Interviewer: The target is a gas vesicle protein from Streptomycetaceae, possibly a single domain of it. The site spans a helix, neighbouring strands and loops, and the binder is a nanobody.

Target: MIPTLITLPRTAADEIGPRRPGAIYQNADGRFEVLALITDSREAAQLLRRDSARWAVIVRDTLRPDGQPFAVGSVWTTSDYLLREGRPAYTQAA

Starting nanobody: EVQLVESGGGLVQPGGSLRLSCAASGFTLSRFDQIHWVRRAPGKGEELVARLLLVGGSTYYADSVKGRFTISADISKNTAYLQMNSLRVEDTAVYYCARRELPVRGLPGGGGFDHWGQGTLVTVSS

How do they meet?

Designer: Every structure and binding outcome here is a prediction, with nothing measured. Numbering runs sequentially along each chain. CDR1 meets the target's helix at E43 and L47, CDR2 covers target L35 and the loop around D66, and CDR3 hydrogen-bonds to target A71, backbone to backbone. Each variant is compared with the parent sequence, the best design so far.

Interviewer: What does R31K+L102F do?

Designer: It scores far below the parent sequence, with no reliable placement. Lysine keeps the charge that pairs with target E43, so phenylalanine crowding the space by target L47, I58 and F70 is plausible, though neither mutation appears alone.

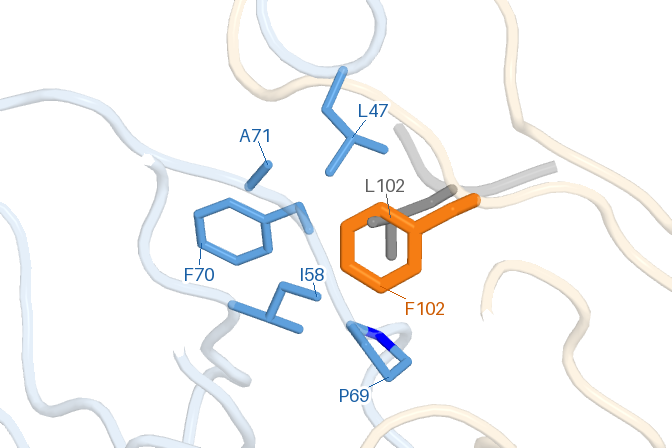
L102F near target L47, I58 and F70, with the old side chain gray, the new orange and target residues blue. The close-ups each come from a single predicted structure, whose polar contacts are dashed; some don't hold up in repeat predictions, and the text doesn't count them.

Interviewer: And V55Y+G110S?

Designer: This scores above the parent sequence and replaces it. V55 only grazes the target, whereas tyrosine rests against its A36, I38 and I58 and hydrogen-bonds to E43. Binder position 110 makes no lasting contact either way, so tyrosine seems the likelier contributor.

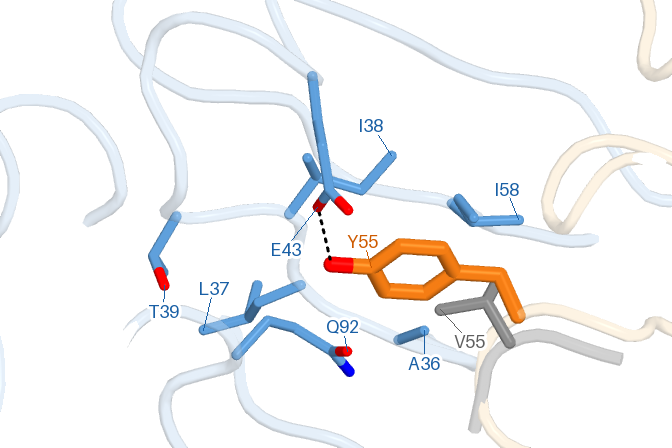
V55Y beside target A36, I38, E43 and I58.

Interviewer: What about L53F+S58Y in CDR2?

Designer: It scores below. Phenylalanine trades target L35 for P69, and the new tyrosine bonds to L35's backbone. Meanwhile, binder Y55 loses its bond to target E43 and its contact with I58, suggesting the rings disturb their neighbour.

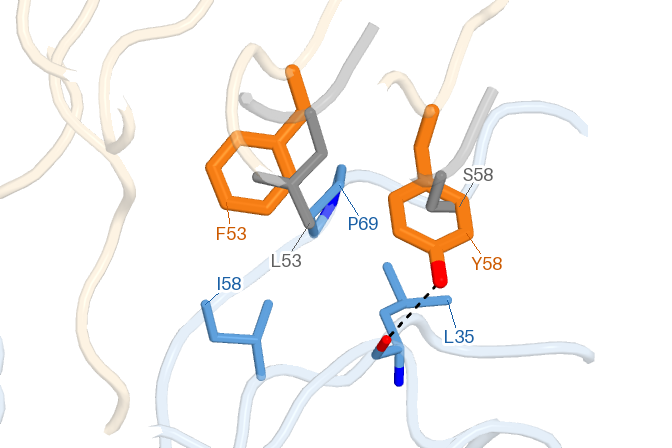
L53F+S58Y near target L35, I58 and P69.

Interviewer: How does F32L+Q34I+Y55V fare?

Designer: Scoring above, it becomes the parent sequence. L32 keeps target I38 and L47 but drops E43 and Q46, while I34 adds target Q68 to P69. The restored V55 touches target A36 and I38, so tyrosine's hydrogen bond is dispensable here. A better nonpolar fit in CDR1 may compensate.

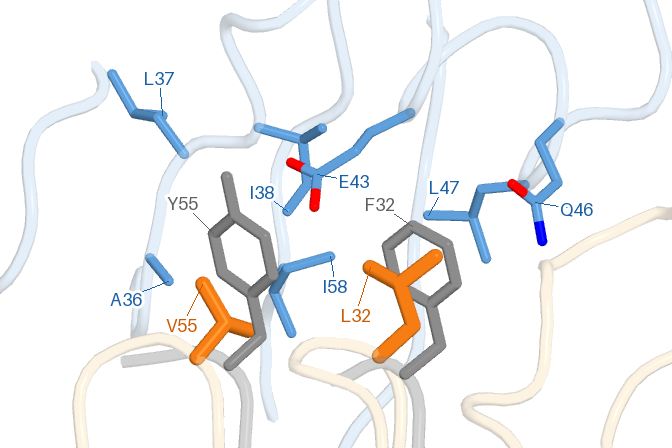
Y55V and F32L near target A36, I38, E43 and L47.

Interviewer: And I34Q+L102D+V104T?

Designer: That scores far below, without a dependable pose. L102 and V104 cover a greasy patch including target L47, L48 and I58, where burying a charge and a hydroxyl is probably costly.

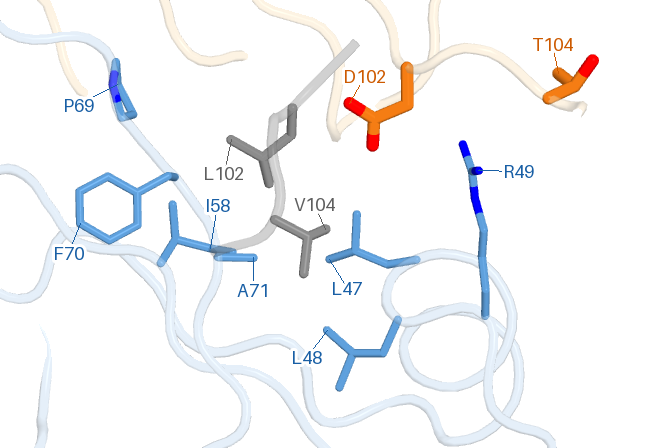
L102D and V104T, overlaid on the parent pose, near target L47, L48 and I58.

Interviewer: What happens with R31Y+I34Y+L102V?

Designer: It scores far below too. Y31 replaces the salt bridge to target E43 with a hydrogen bond, Y34 bonds to target Q68, and V102 exchanges target L47 and P69 for A71. The new bonds may not repay the lost charge pairing and smaller side chain at 102.

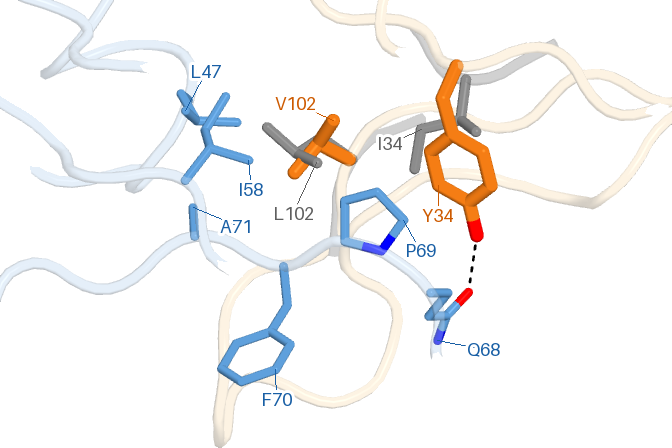
L102V and I34Y near target I58, Q68, P69 and F70.

Interviewer: Take T28S+L32S+L53F.

Designer: The variant scores far below and cannot be placed confidently. T28 has no stable contact, but serine removes the leucine covering target I38 and L47. Phenylalanine may also fit poorly between target L35 and I58.

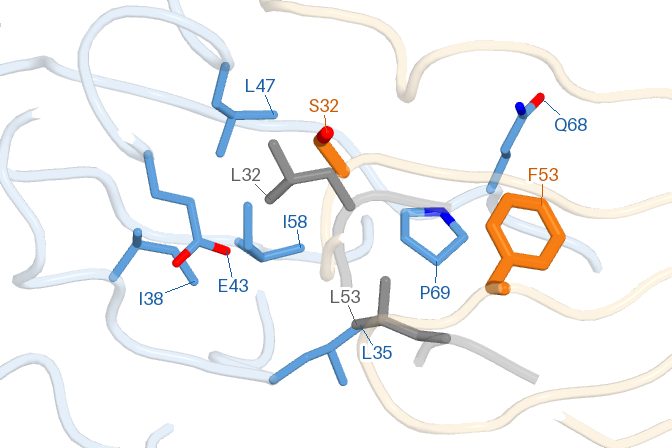
L53F and L32S near target L35, I38, L47 and I58.

Interviewer: How about L53V+V55I?

Designer: This pair scores below. I55 touches target A36 and I38 just as valine does, while the shorter V53 leaves target L35 and I58 for P69. Leucine's reach seems useful.

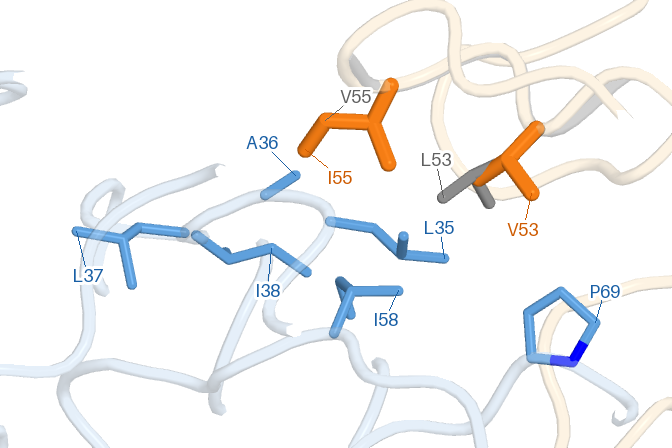
L53V+V55I beside target L35, A36, I38 and I58.

Interviewer: And R51S+L53Y?

Designer: It scores far below, and its pose is uncertain. Serine is probably too short to replace R51's hydrogen bonds to the target backbone at D66 and G67, and tyrosine puts a bulky ring where leucine fits.

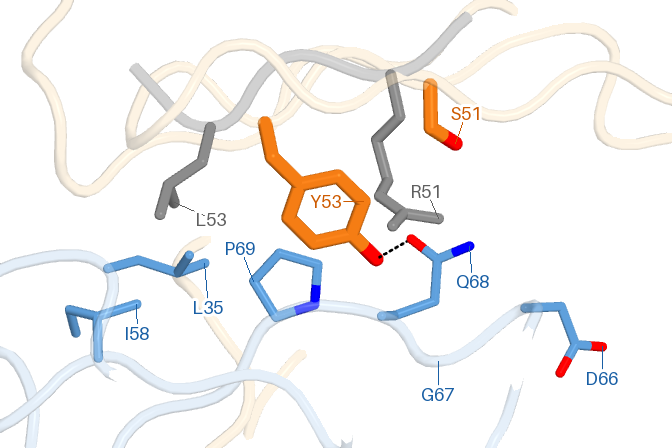
R51S+L53Y near target L35, I58, D66 and G67.

Interviewer: What comes of R31L+P103Q+F113S?

Designer: Together they score far below. L31 lies against the helix but cannot form a salt bridge with target E43. Q103 keeps the backbone bond to target A71 yet loses F70. Binder position 113 has no steady target contact, so any effect there is unexplained.

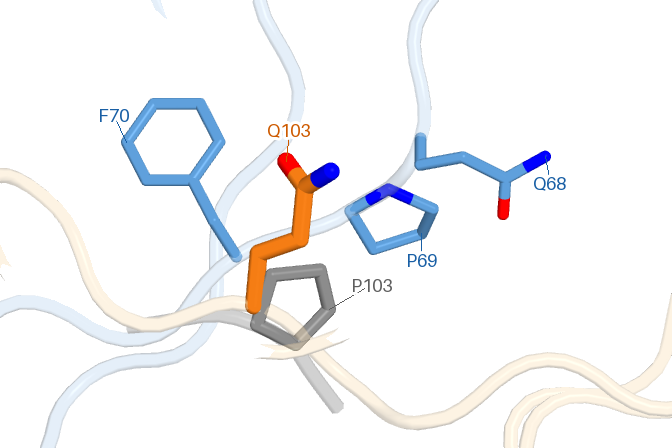
P103Q beside target Q68, P69 and F70.

Interviewer: And G56A+S58L?

Designer: That scores below. Both new side chains touch target L35, but binder L53 loses it, and binder I34 and R51 lose target P69. The added bulk may displace useful packing.

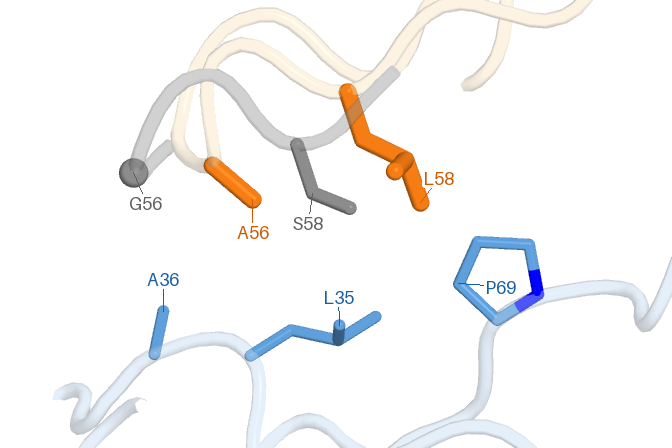
G56A+S58L near target L35, A36 and P69.

Interviewer: What about R51S+S58G?

Designer: It also scores below. The bonds to target D66 and G67 disappear, as does binder position 58's contact with target L35. Binder Y60 also loses target P65, suggesting a looser hold on that loop.

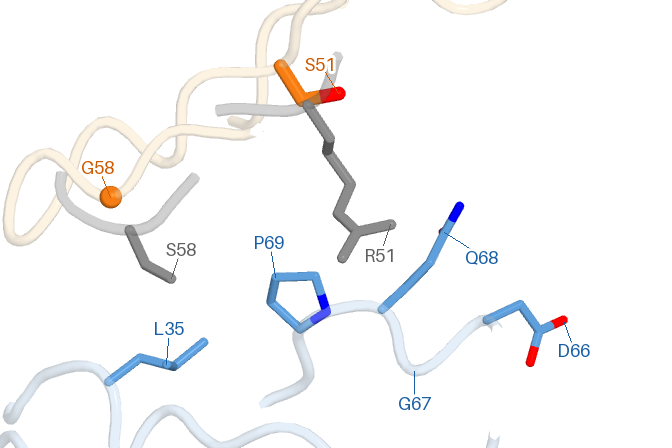
R51S+S58G near target L35, D66 and G67.

Interviewer: How does L32V+P103G compare?

Designer: The parent sequence scores above it. V32 loses target I38, and G103 keeps the bond to target A71 but loses F70. Binder L102 and V104 both leave target L47, perhaps because proline's rigidity helps position them.

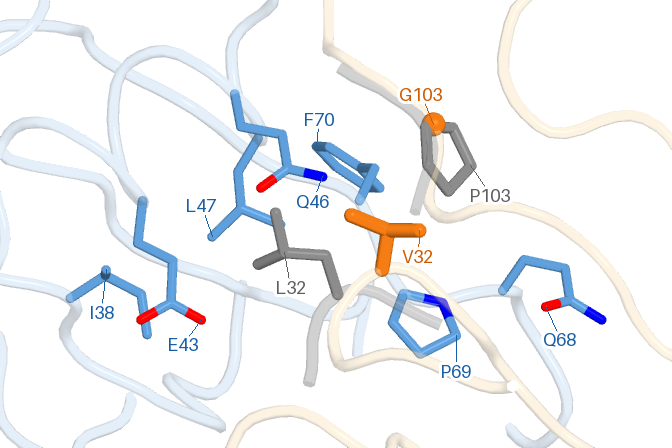
L32V+P103G near target I38, L47 and F70.

Interviewer: And S58A+L102I?

Designer: This scores above and is carried forward. Alanine keeps the contact with target L35 without a hydroxyl. Isoleucine retains target I58 and F70, exchanging L47 and P69 for A71. V102 has those same partners in a variant scoring far below, so contacts alone don't explain the gain.

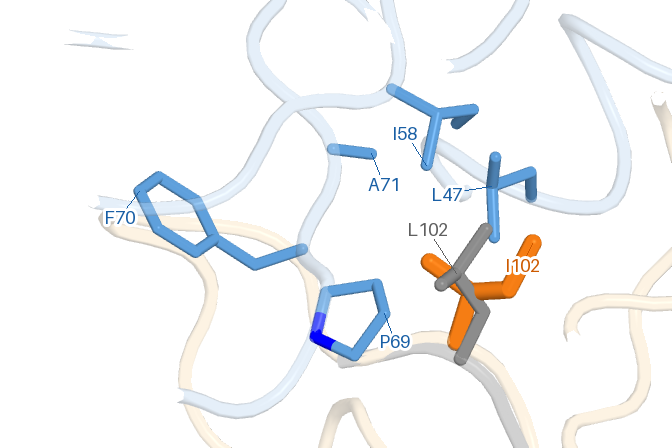
L102I among target L47, I58, F70 and A71.

Interviewer: What does I102G+P103M+R105M do?

Designer: It scores far below, and the binder shifts. G102 loses hold of the target, while M103 moves onto its L47 and I58. M105 gives up arginine's salt bridge to target D29 and its packing against target F32, F70 and V72. Binder G106 now bonds to target A71, suggesting CDR3 slips out of register.

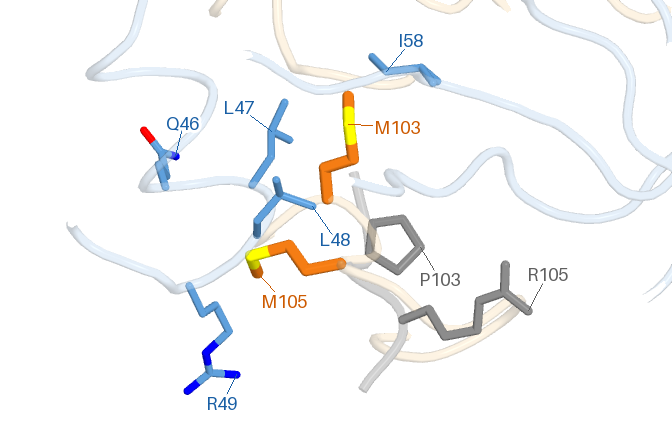
R105M and P103M near target L47, R49 and I58, with the old binder overlaid on the new pose.

Interviewer: And R51E+L53D?

Designer: These score far below, with no trustworthy pose. Glutamate cannot donate arginine's hydrogen bonds and may repel target D66, while aspartate would face the target's nonpolar L35 and I58.

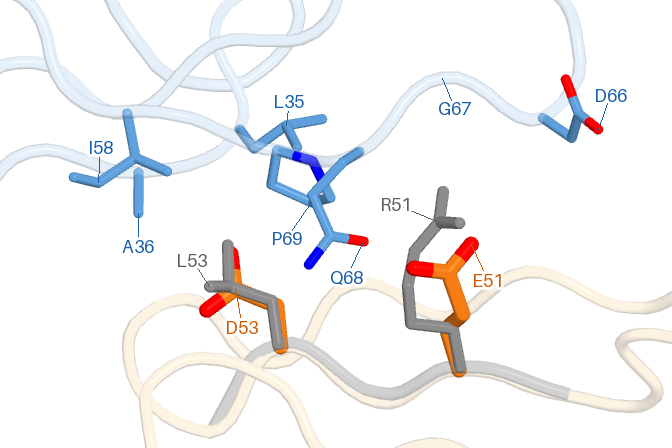
R51E+L53D, overlaid on the parent pose, near target L35, I58 and D66.

Interviewer: What about L32F+I34E?

Designer: It scores far below. F32 reaches target I38 and E34 forms a salt bridge with target R60, but the pose moves. Binder R51 loses its bonds to target D66 and G67 and sits near that same positive R60, probably offsetting the new pairing.

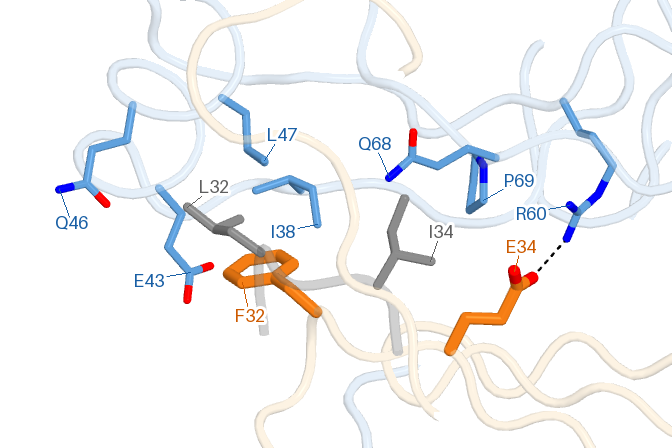
L32F+I34E near target I38, L47, R60 and P69.

Interviewer: Which design comes out best?

Designer: The one carrying F32L+Q34I+S58A+L102I+G110S, which scores far above the start and has a confidently predicted interface.

Its sequence: EVQLVESGGGLVQPGGSLRLSCAASGFTLSRLDIIHWVRRAPGKGEELVARLLLVGGATYYADSVKGRFTISADISKNTAYLQMNSLRVEDTAVYYCARREIPVRGLPGSGGFDHWGQGTLVTVSS

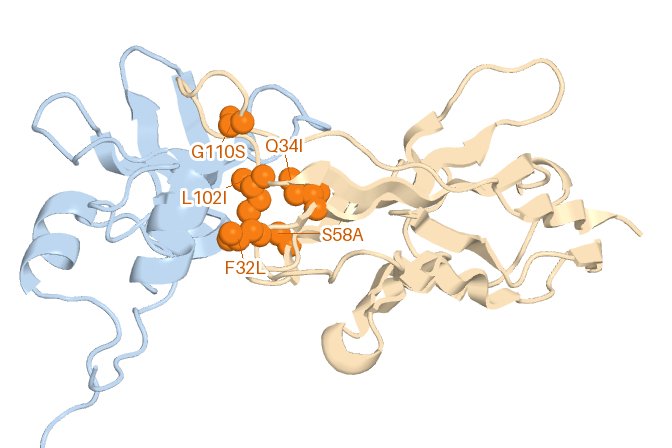
The final complex, with the target pale blue, the binder pale orange and side chains differing from the start as orange spheres.

Interviewer: So what does this target want from a binder?

Designer: The predictions favor medium-sized aliphatic side chains on its nonpolar surface: binder L32 and V104 at target L47, I34 at target P69, L53 between target L35 and I58, and I102 against target I58 and F70. Binder position 58 does best small, and P103 supplies packing and probably rigidity beside the backbone pairing with target A71.

Around that core, they favor keeping the binder's arginines: R31 for target E43, R105 for target D29, and R51 for the target backbone at D66 and G67. They disfavor acids at binder positions 34, 51, 53 and 102, rings at 53 and 102, and bulk at 58. Because the mutations come in combinations, each single-position preference remains an inference.